Biochemist: A binder has to bury greasy side chains without stranding nearby charges away from water. How does that problem look on the DUF1659 domain-containing protein from Clostridium?

Structural biologist: The site combines a helix bearing aliphatic and polar groups with neighbouring strands and a lysine-bearing loop. Our binder is a nanobody, numbered sequentially along its chain, as is the target. All structures and binding outcomes here are computational estimates, with nothing measured.

Biochemist: The target sequence is: MAVEAISLGRTLILGTQVGYDQKGKAIIKKQRFNKIKDNATDENLMSVGEAIGTLLAGELSEVQKEERHALIQG

The starting nanobody is: QVQLVETGGGLVQPGGSLRLSCAASGFISPESVNGWARQVPGKGLEWVSYIAFGGITLYQDSVKGRFTISRDNAKSTVYLQMNSLKPEDTAVYYCATNNYVPGYRPGRPSWGQGTQVTVSS

Folding the sequences together gives this model.
Amino acid sequence: MAVEAISLGRTLILGTQVGYDQKGKAIIKKQRFNKIKDNATDENLMSVGEAIGTLLAGELSEVQKEERHALIQG
Amino acid sequence: QVQLVETGGGLVQPGGSLRLSCAASGFISPESVNGWARQVPGKGLEWVSYIAFGGITLYQDSVKGRFTISRDNAKSTVYLQMNSLKPEDTAVYYCATNNYVPGYRPGRPSWGQGTQVTVSS
């Protein structure tokens, strides 16, 4: 029986810098967008992140893709 | 930069539906990102939904399952179908494009002038 990796979906995560804490470390506010369609490329996701960043208050500092898989035995 | 015009706003009862259209006066690249934002009275501007190349659609949690964004690239028009409307959806809705051109960094976005949506009994 083969082990398969089954995608649980992808999440786009956008971080904007909104200030600094008392140690001088950047404070990042994150927004998550779950269940992105499977056909989105990394270039598409980066373009979306950059577009949102230019439209939002604060400085876009992070664009991340998070992928999770379940390992199952078929 | 292209010119964007929103239509389809109006007064609707809670639970009702509206369909917003955002028509562009010129070409918008299929690789551009388009979105809807709203300005709620007494609050700042908040993003509602985005659509990008490859059929990527994103929604703010408060509208997920009720709103559907779509795009007709041949007509350079973006739509927002709004169902199960609530009083808190009352806002001026704006559409925008990031004006992406392959080979260039994105410039300043283009925004429409907005359309009023009022959800009230």

Where do they meet?

Structural biologist: The binder's Val33, in CDR1, touches target helix residue Ala51. In CDR2, Tyr50 and Leu58 meet the target's strand residue Phe33, and Phe53 meets its Asn44. Framework Trp47 and CDR3 Pro109 lie against target Leu55. Each round mutates the parent sequence, meaning the best design so far.

Biochemist: What does F53M/V101Y do in round one?

Structural biologist: It is predicted to be advantageous and becomes the parent sequence. Binder residue 53 trades target Asn44 for Ser47 and Val48, perhaps because flexible methionine follows the helix more easily than a ring. The binder's Ile56 also gains Val48, and its Asn98 hydrogen-bonds to the target's Thr54 backbone. CDR3 position 101 has no steady contact either way, though neither mutation is isolated.

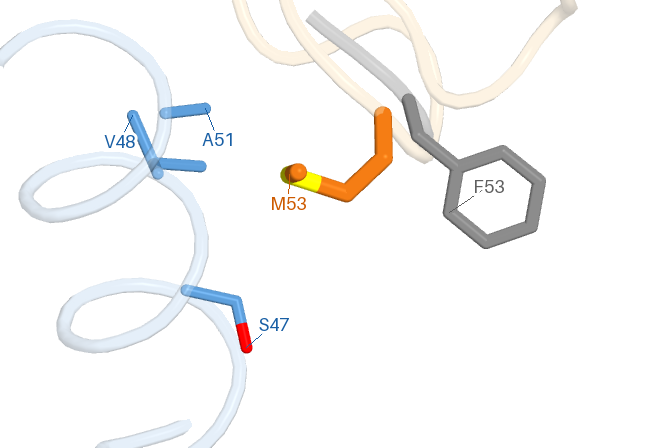
F53M near target Ser47, Val48 and Ala51, with the old binder laid onto the new pose, the old side chain gray, the new orange and target residues blue. Only one of the repeated predictions is pictured each time, with dashes for its possible hydrogen bonds; the text goes by what most predictions agree on, which may be fewer bonds.

Biochemist: Round two tries G55D/R105P.

Structural biologist: By the model, this is less likely to bind, so the parent sequence stays. Asp55 in CDR2 only grazes target Lys37, and position 105 in CDR3 remains out of contact. The binder loses Asn98's hydrogen bond and Ile56's hold on target Val48, which may outweigh the new contacts elsewhere.

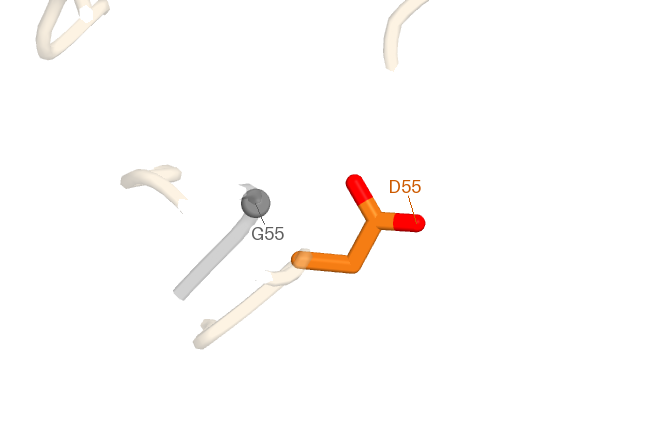
G55D, with no target residue close enough to draw.

Biochemist: And E31D/N34T/N98I/Y100F in round three?

Structural biologist: The set is predicted to be severely damaging and is dropped. No reliable complex emerges, so I can only reason from the parent sequence. There, CDR3's Asn98 and Tyr100 hydrogen-bond to target Thr54 and Glu50, which isoleucine and phenylalanine side chains cannot do. The CDR1 positions have little or no contact, but may contribute too.

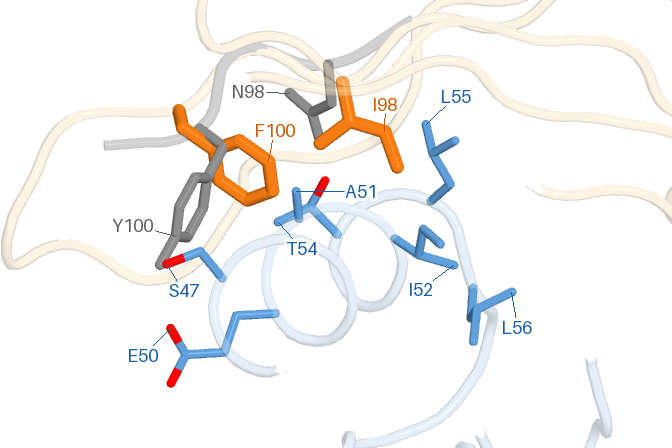
Y100F and N98I overlaid on the earlier pose, near target Glu50, Ala51 and Thr54.

Biochemist: Round four pairs N34T/M53A.

Structural biologist: That variant is less likely to bind, by the model, and is set aside. Its placement is uncertain. Alanine would shorten the binder's reach toward target Ser47 and Val48, a plausible cost in this background, while binder Asn34 only brushes Leu55 beforehand.

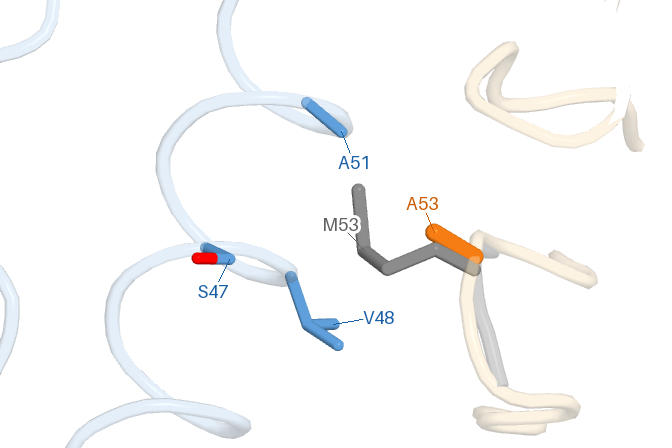
M53A overlaid on the earlier pose, near target Ser47, Val48 and Ala51.

Biochemist: What about L58Q/T97I in round five?

Structural biologist: The prediction is strongly damaging, and the parent sequence stands. The variant has no dependable pose. Binder Leu58 normally sits among target Leu12, Phe33 and Ile52, where glutamine's amide would probably lack hydrogen-bond partners. Thr97 in CDR3 makes only marginal contact, although its replacement could also matter.

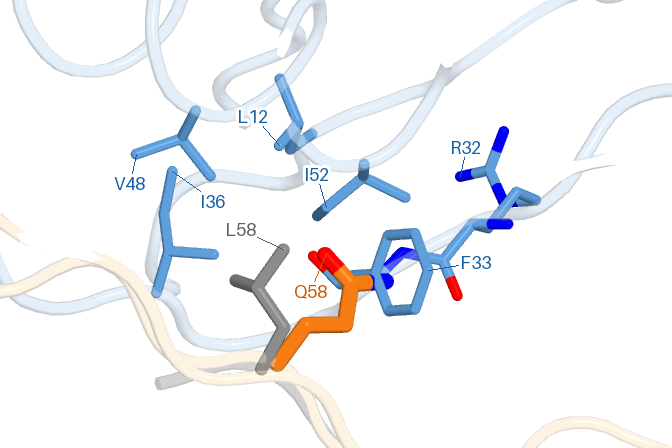
L58Q overlaid on the earlier pose, near target Leu12, Phe33 and Ile52.

Biochemist: Round six brings A52G/M53A/N98V/Y100V.

Structural biologist: These are predicted to be advantageous together, and all are carried forward. Binder Val98 gives up a hydrogen bond for nonpolar contact with target Ala51 and Leu55. Val100 loses the bond to Glu50, Gly52 eases off Val48, and Ala53 meets Asn44. Meanwhile, binder Ile56 gains target Ala40 and Leu45. Smaller side chains may let the surfaces settle differently. Evidently those hydrogen bonds are dispensable here, and M53A can belong to a gain or a loss.

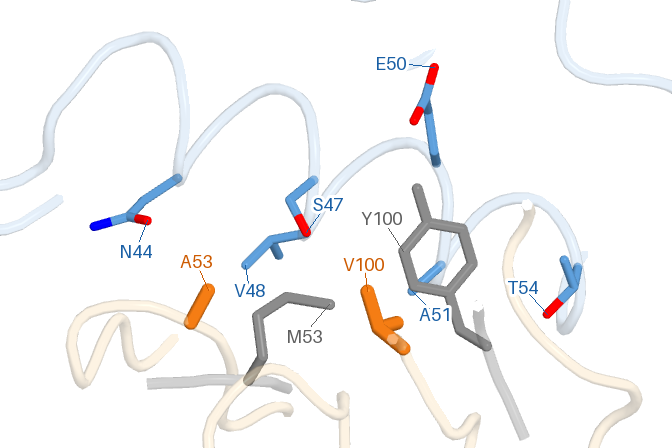
Y100V and M53A near target Asn44, Ser47, Val48, Glu50 and Ala51.

Biochemist: How does I56S/L58W fare in round seven?

Structural biologist: The model makes it far less likely to bind, and it is discarded. It cannot be placed with confidence. Serine would probably underfill the patch that binder Ile56 covers, formed by target Ala40, Asn44, Leu45 and Val48, while tryptophan may crowd Phe33.

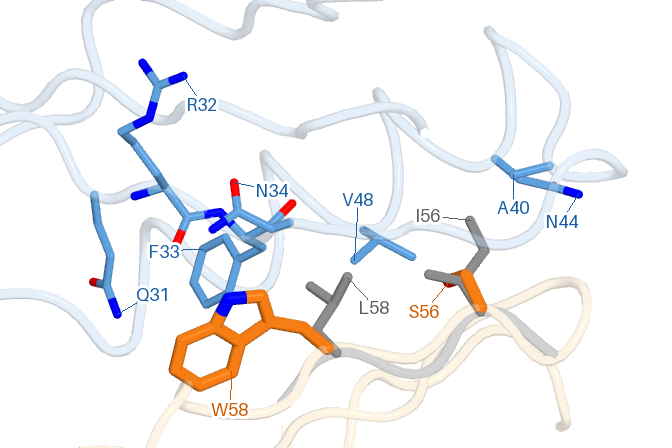
I56S and L58W overlaid on the earlier pose, near target Phe33, Ala40, Asn44 and Val48.

Biochemist: Round eight is A53S/I56L/L58M/G107L.

Structural biologist: This is predicted to be heavily damaging, so nothing is kept. No convincing arrangement is found. Binder positions 56 and 58 stay hydrophobic, hinting that shape matters too. However, Ser53 adds a hydroxyl by target Asn44, and Leu107 adds bulk where CDR3 skims Thr54, so the cause is unresolved.

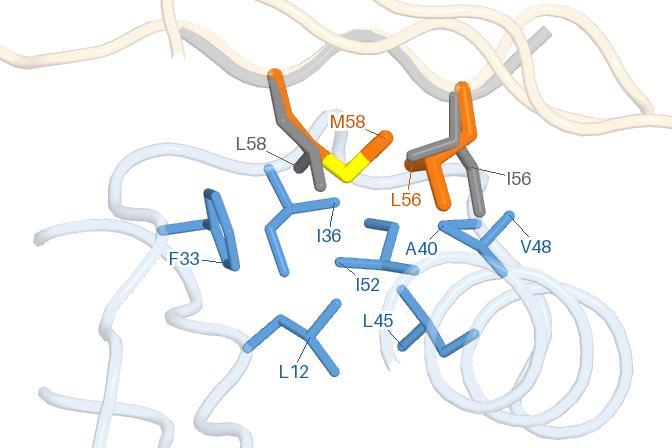
I56L and L58M overlaid on the earlier pose, near target Leu12, Phe33, Leu45 and Val48.

Biochemist: And Y50D/G52R/I56L/P106R in round nine?

Structural biologist: Binding becomes much less likely, by the model, and the parent sequence remains. Without a trustworthy pose, I suspect misplaced charge. Binder Tyr50 covers target Phe33, Ile52 and Leu55, poor company for aspartate. Arginines replace Gly52 beside target Val48 and Pro106 against the helix, and Ile56 is reshaped as well.

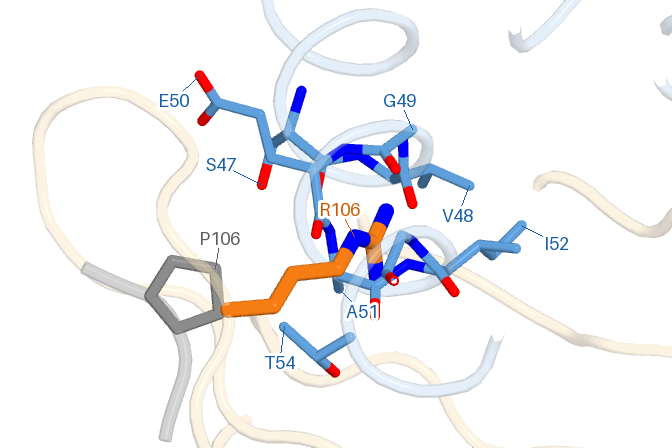
P106R overlaid on the earlier pose, near target Glu50, Ala51 and Thr54.

Biochemist: Round ten combines G55D/P102R/R105P/P106S.

Structural biologist: The combination is predicted to be advantageous and becomes the parent sequence. Binder Pro105 takes over Pro106's contacts with target Glu50, Ala51 and Thr54, and the backbone of binder Gly103 gains a hydrogen bond to Ser47. Asp55, Arg102 and Ser106 make no lasting contact. Moving the proline may reshape CDR3 favorably. G55D/R105P loses ground in round two, so context evidently matters.

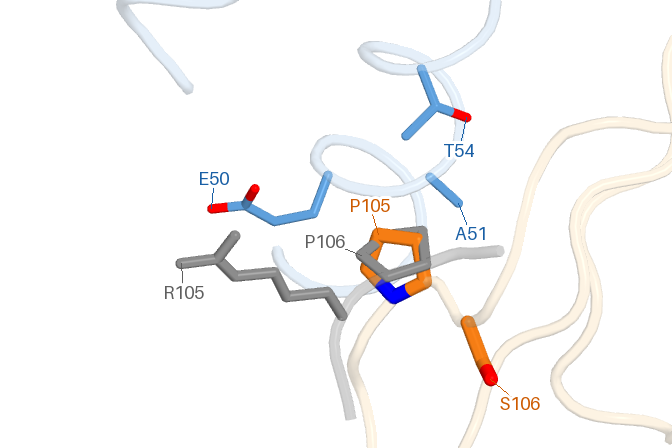
R105P and P106S near target Glu50, Ala51 and Thr54.

Biochemist: What follows from V33T/L58T/V98L/P109A in round eleven?

Structural biologist: A sharply damaging prediction, and none is retained. The binding geometry is unclear, but all these positions make nonpolar contacts in the parent sequence. The threonines would bring hydroxyls toward target Val48 and Phe33, while Leu98 and Ala109 could upset the fit around target Leu55.

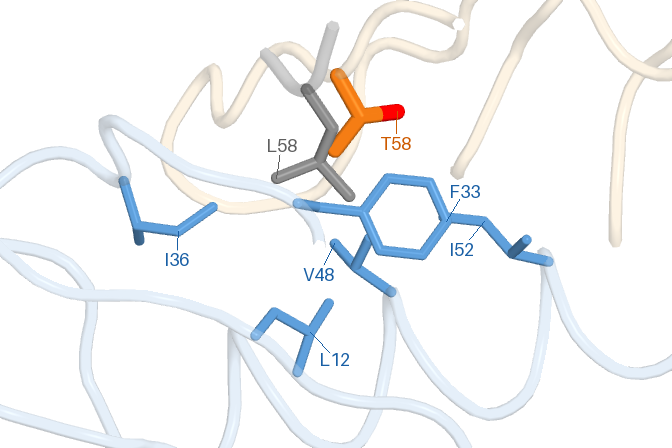
L58T near target Leu12, Phe33 and Ile52.

Biochemist: Round twelve tries A53F/Y101T.

Structural biologist: By the model, it is far less likely to bind, so the parent sequence holds. Binder Phe53 touches target Asn44 just as alanine does, and position 101 still has no steady partner. The contacts don't explain this loss.

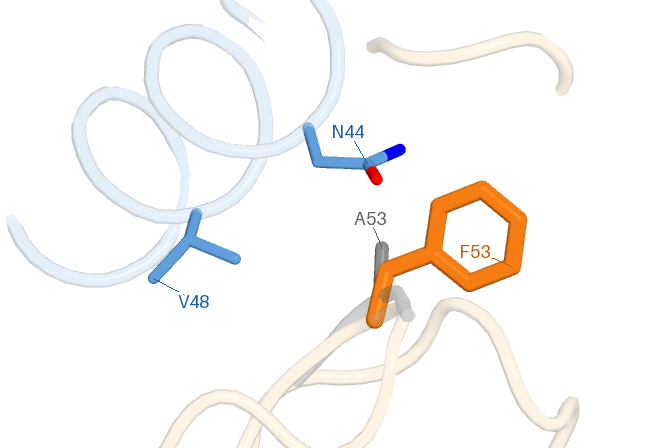
A53F near target Asn44 and Val48.

Biochemist: And Y50R/I56V/L58Y/G103W in round thirteen?

Structural biologist: That set is predicted to be very damaging and is left behind. No credible pose results. Binder Arg50 would bring charge to target Phe33 and Ile52, Val56 would fill less space, and Tyr58 would need more. Trp103 might also distort the backbone that bonds to target Ser47.

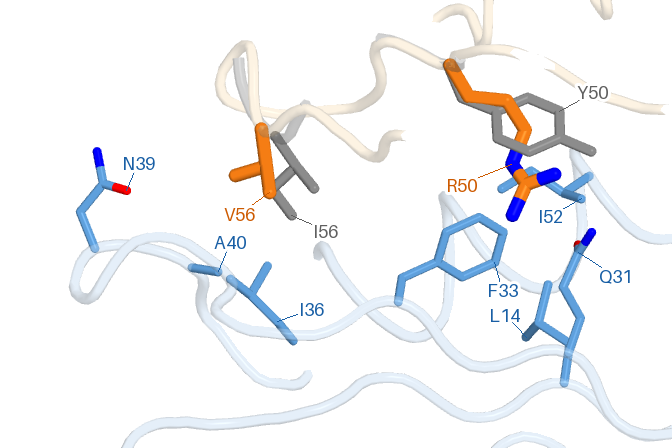
Y50R and I56V overlaid on the earlier pose, near target Phe33, Ala40 and Ile52.

Biochemist: Round fourteen is V33T/I56M.

Structural biologist: It is less likely to bind, according to the model, and is not adopted. Binder Met56 keeps isoleucine's partners, but Thr33 loses target Val48 while retaining Ala51, and Gly103's hydrogen bond disappears. Threonine's polarity may suit this spot poorly, though methionine could share responsibility.

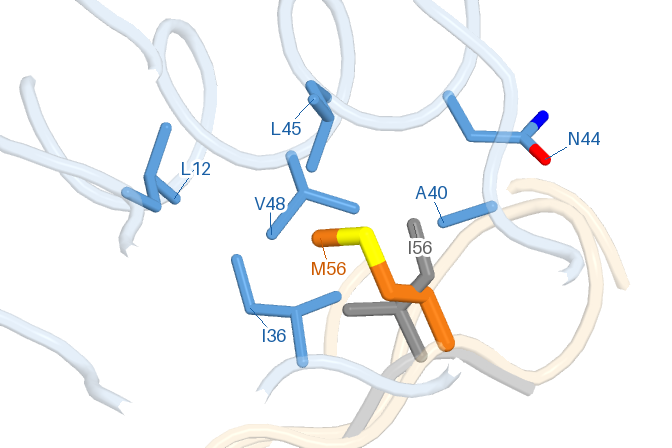
I56M near target Ala40, Asn44, Leu45 and Val48.

Biochemist: What about Y50D/G52Q in round fifteen?

Structural biologist: The pair is predicted to be severely damaging, leaving the parent sequence unchanged. The complex is too uncertain to read. Aspartate again replaces the binder's ring against target Phe33 and Ile52 with a charge, and glutamine may be too large beside Val48.

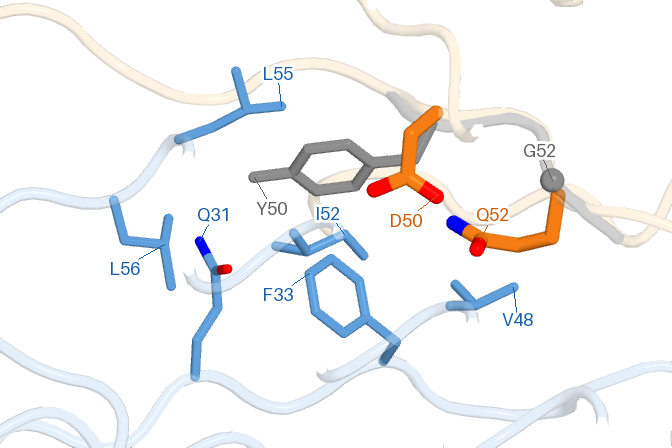
Y50D and G52Q overlaid on the earlier pose, near target Phe33, Val48 and Ile52.

Biochemist: Round sixteen pairs N34T/Y104R.

Structural biologist: This is predicted to be advantageous, and both are kept. Tyr104 in CDR3 has no steady contact, whereas Arg104 lies along target Glu50 and forms a salt bridge with it. Binder position 34 stays off the interface, and Trp111 loses target Leu55. Charge pairing is the likelier explanation, although it is not isolated.

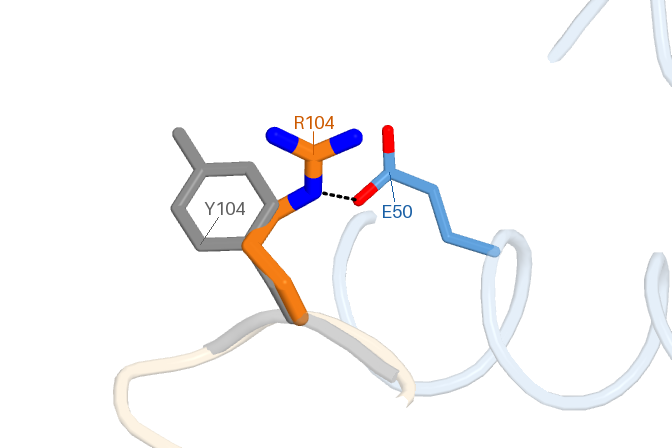
Y104R beside target Glu50.

Biochemist: Which design comes out best overall?

Structural biologist: The one from round sixteen, which the model finds far more likely to bind than the start, with a confidently predicted interface: QVQLVETGGGLVQPGGSLRLSCAASGFISPESVTGWARQVPGKGLEWVSYIGAGDITLYQDSVKGRFTISRDNAKSTVYLQMNSLKPEDTAVYYCATVNVYRGRPSGRPSWGQGTQVTVSS

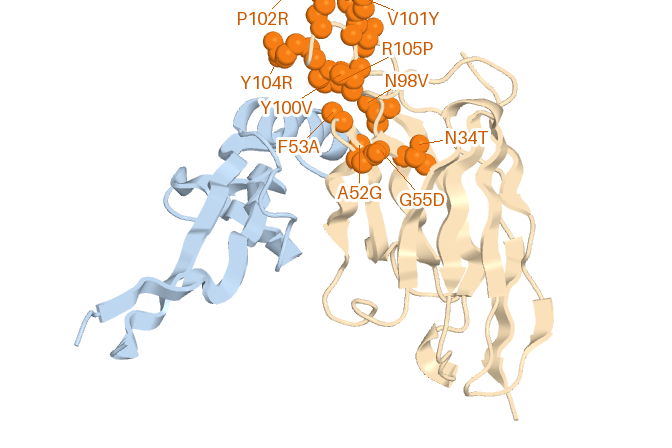
The whole final complex, with the target pale blue, the binder pale orange and side chains that differ from the start as orange spheres.

Biochemist: So what does this target want from a binder?

Structural biologist: The predictions favor closely fitted nonpolar coverage. Binder Tyr50 and Leu58 supply a ring and an aliphatic chain around target Phe33, and Ile56 fills the patch by Leu45 and Val48. Val33, Trp47, Val98, Pro105 and Pro109 cover the helix from Val48 to Leu55, with small residues at binder positions 52 and 53.

Polar groups are favored where they have partners: binder Arg104 with target Glu50, the Gly103 and Gly54 backbones with Ser47 and Lys37, and framework Lys64 with the target backbone at Asn34 and Lys35.

The predictions argue against charge at binder position 50, bulk at 52, threonine at 33, and replacing Ile56 or Leu58, even with other hydrophobic residues. Because these mutations always come in groups, each preference remains an inference.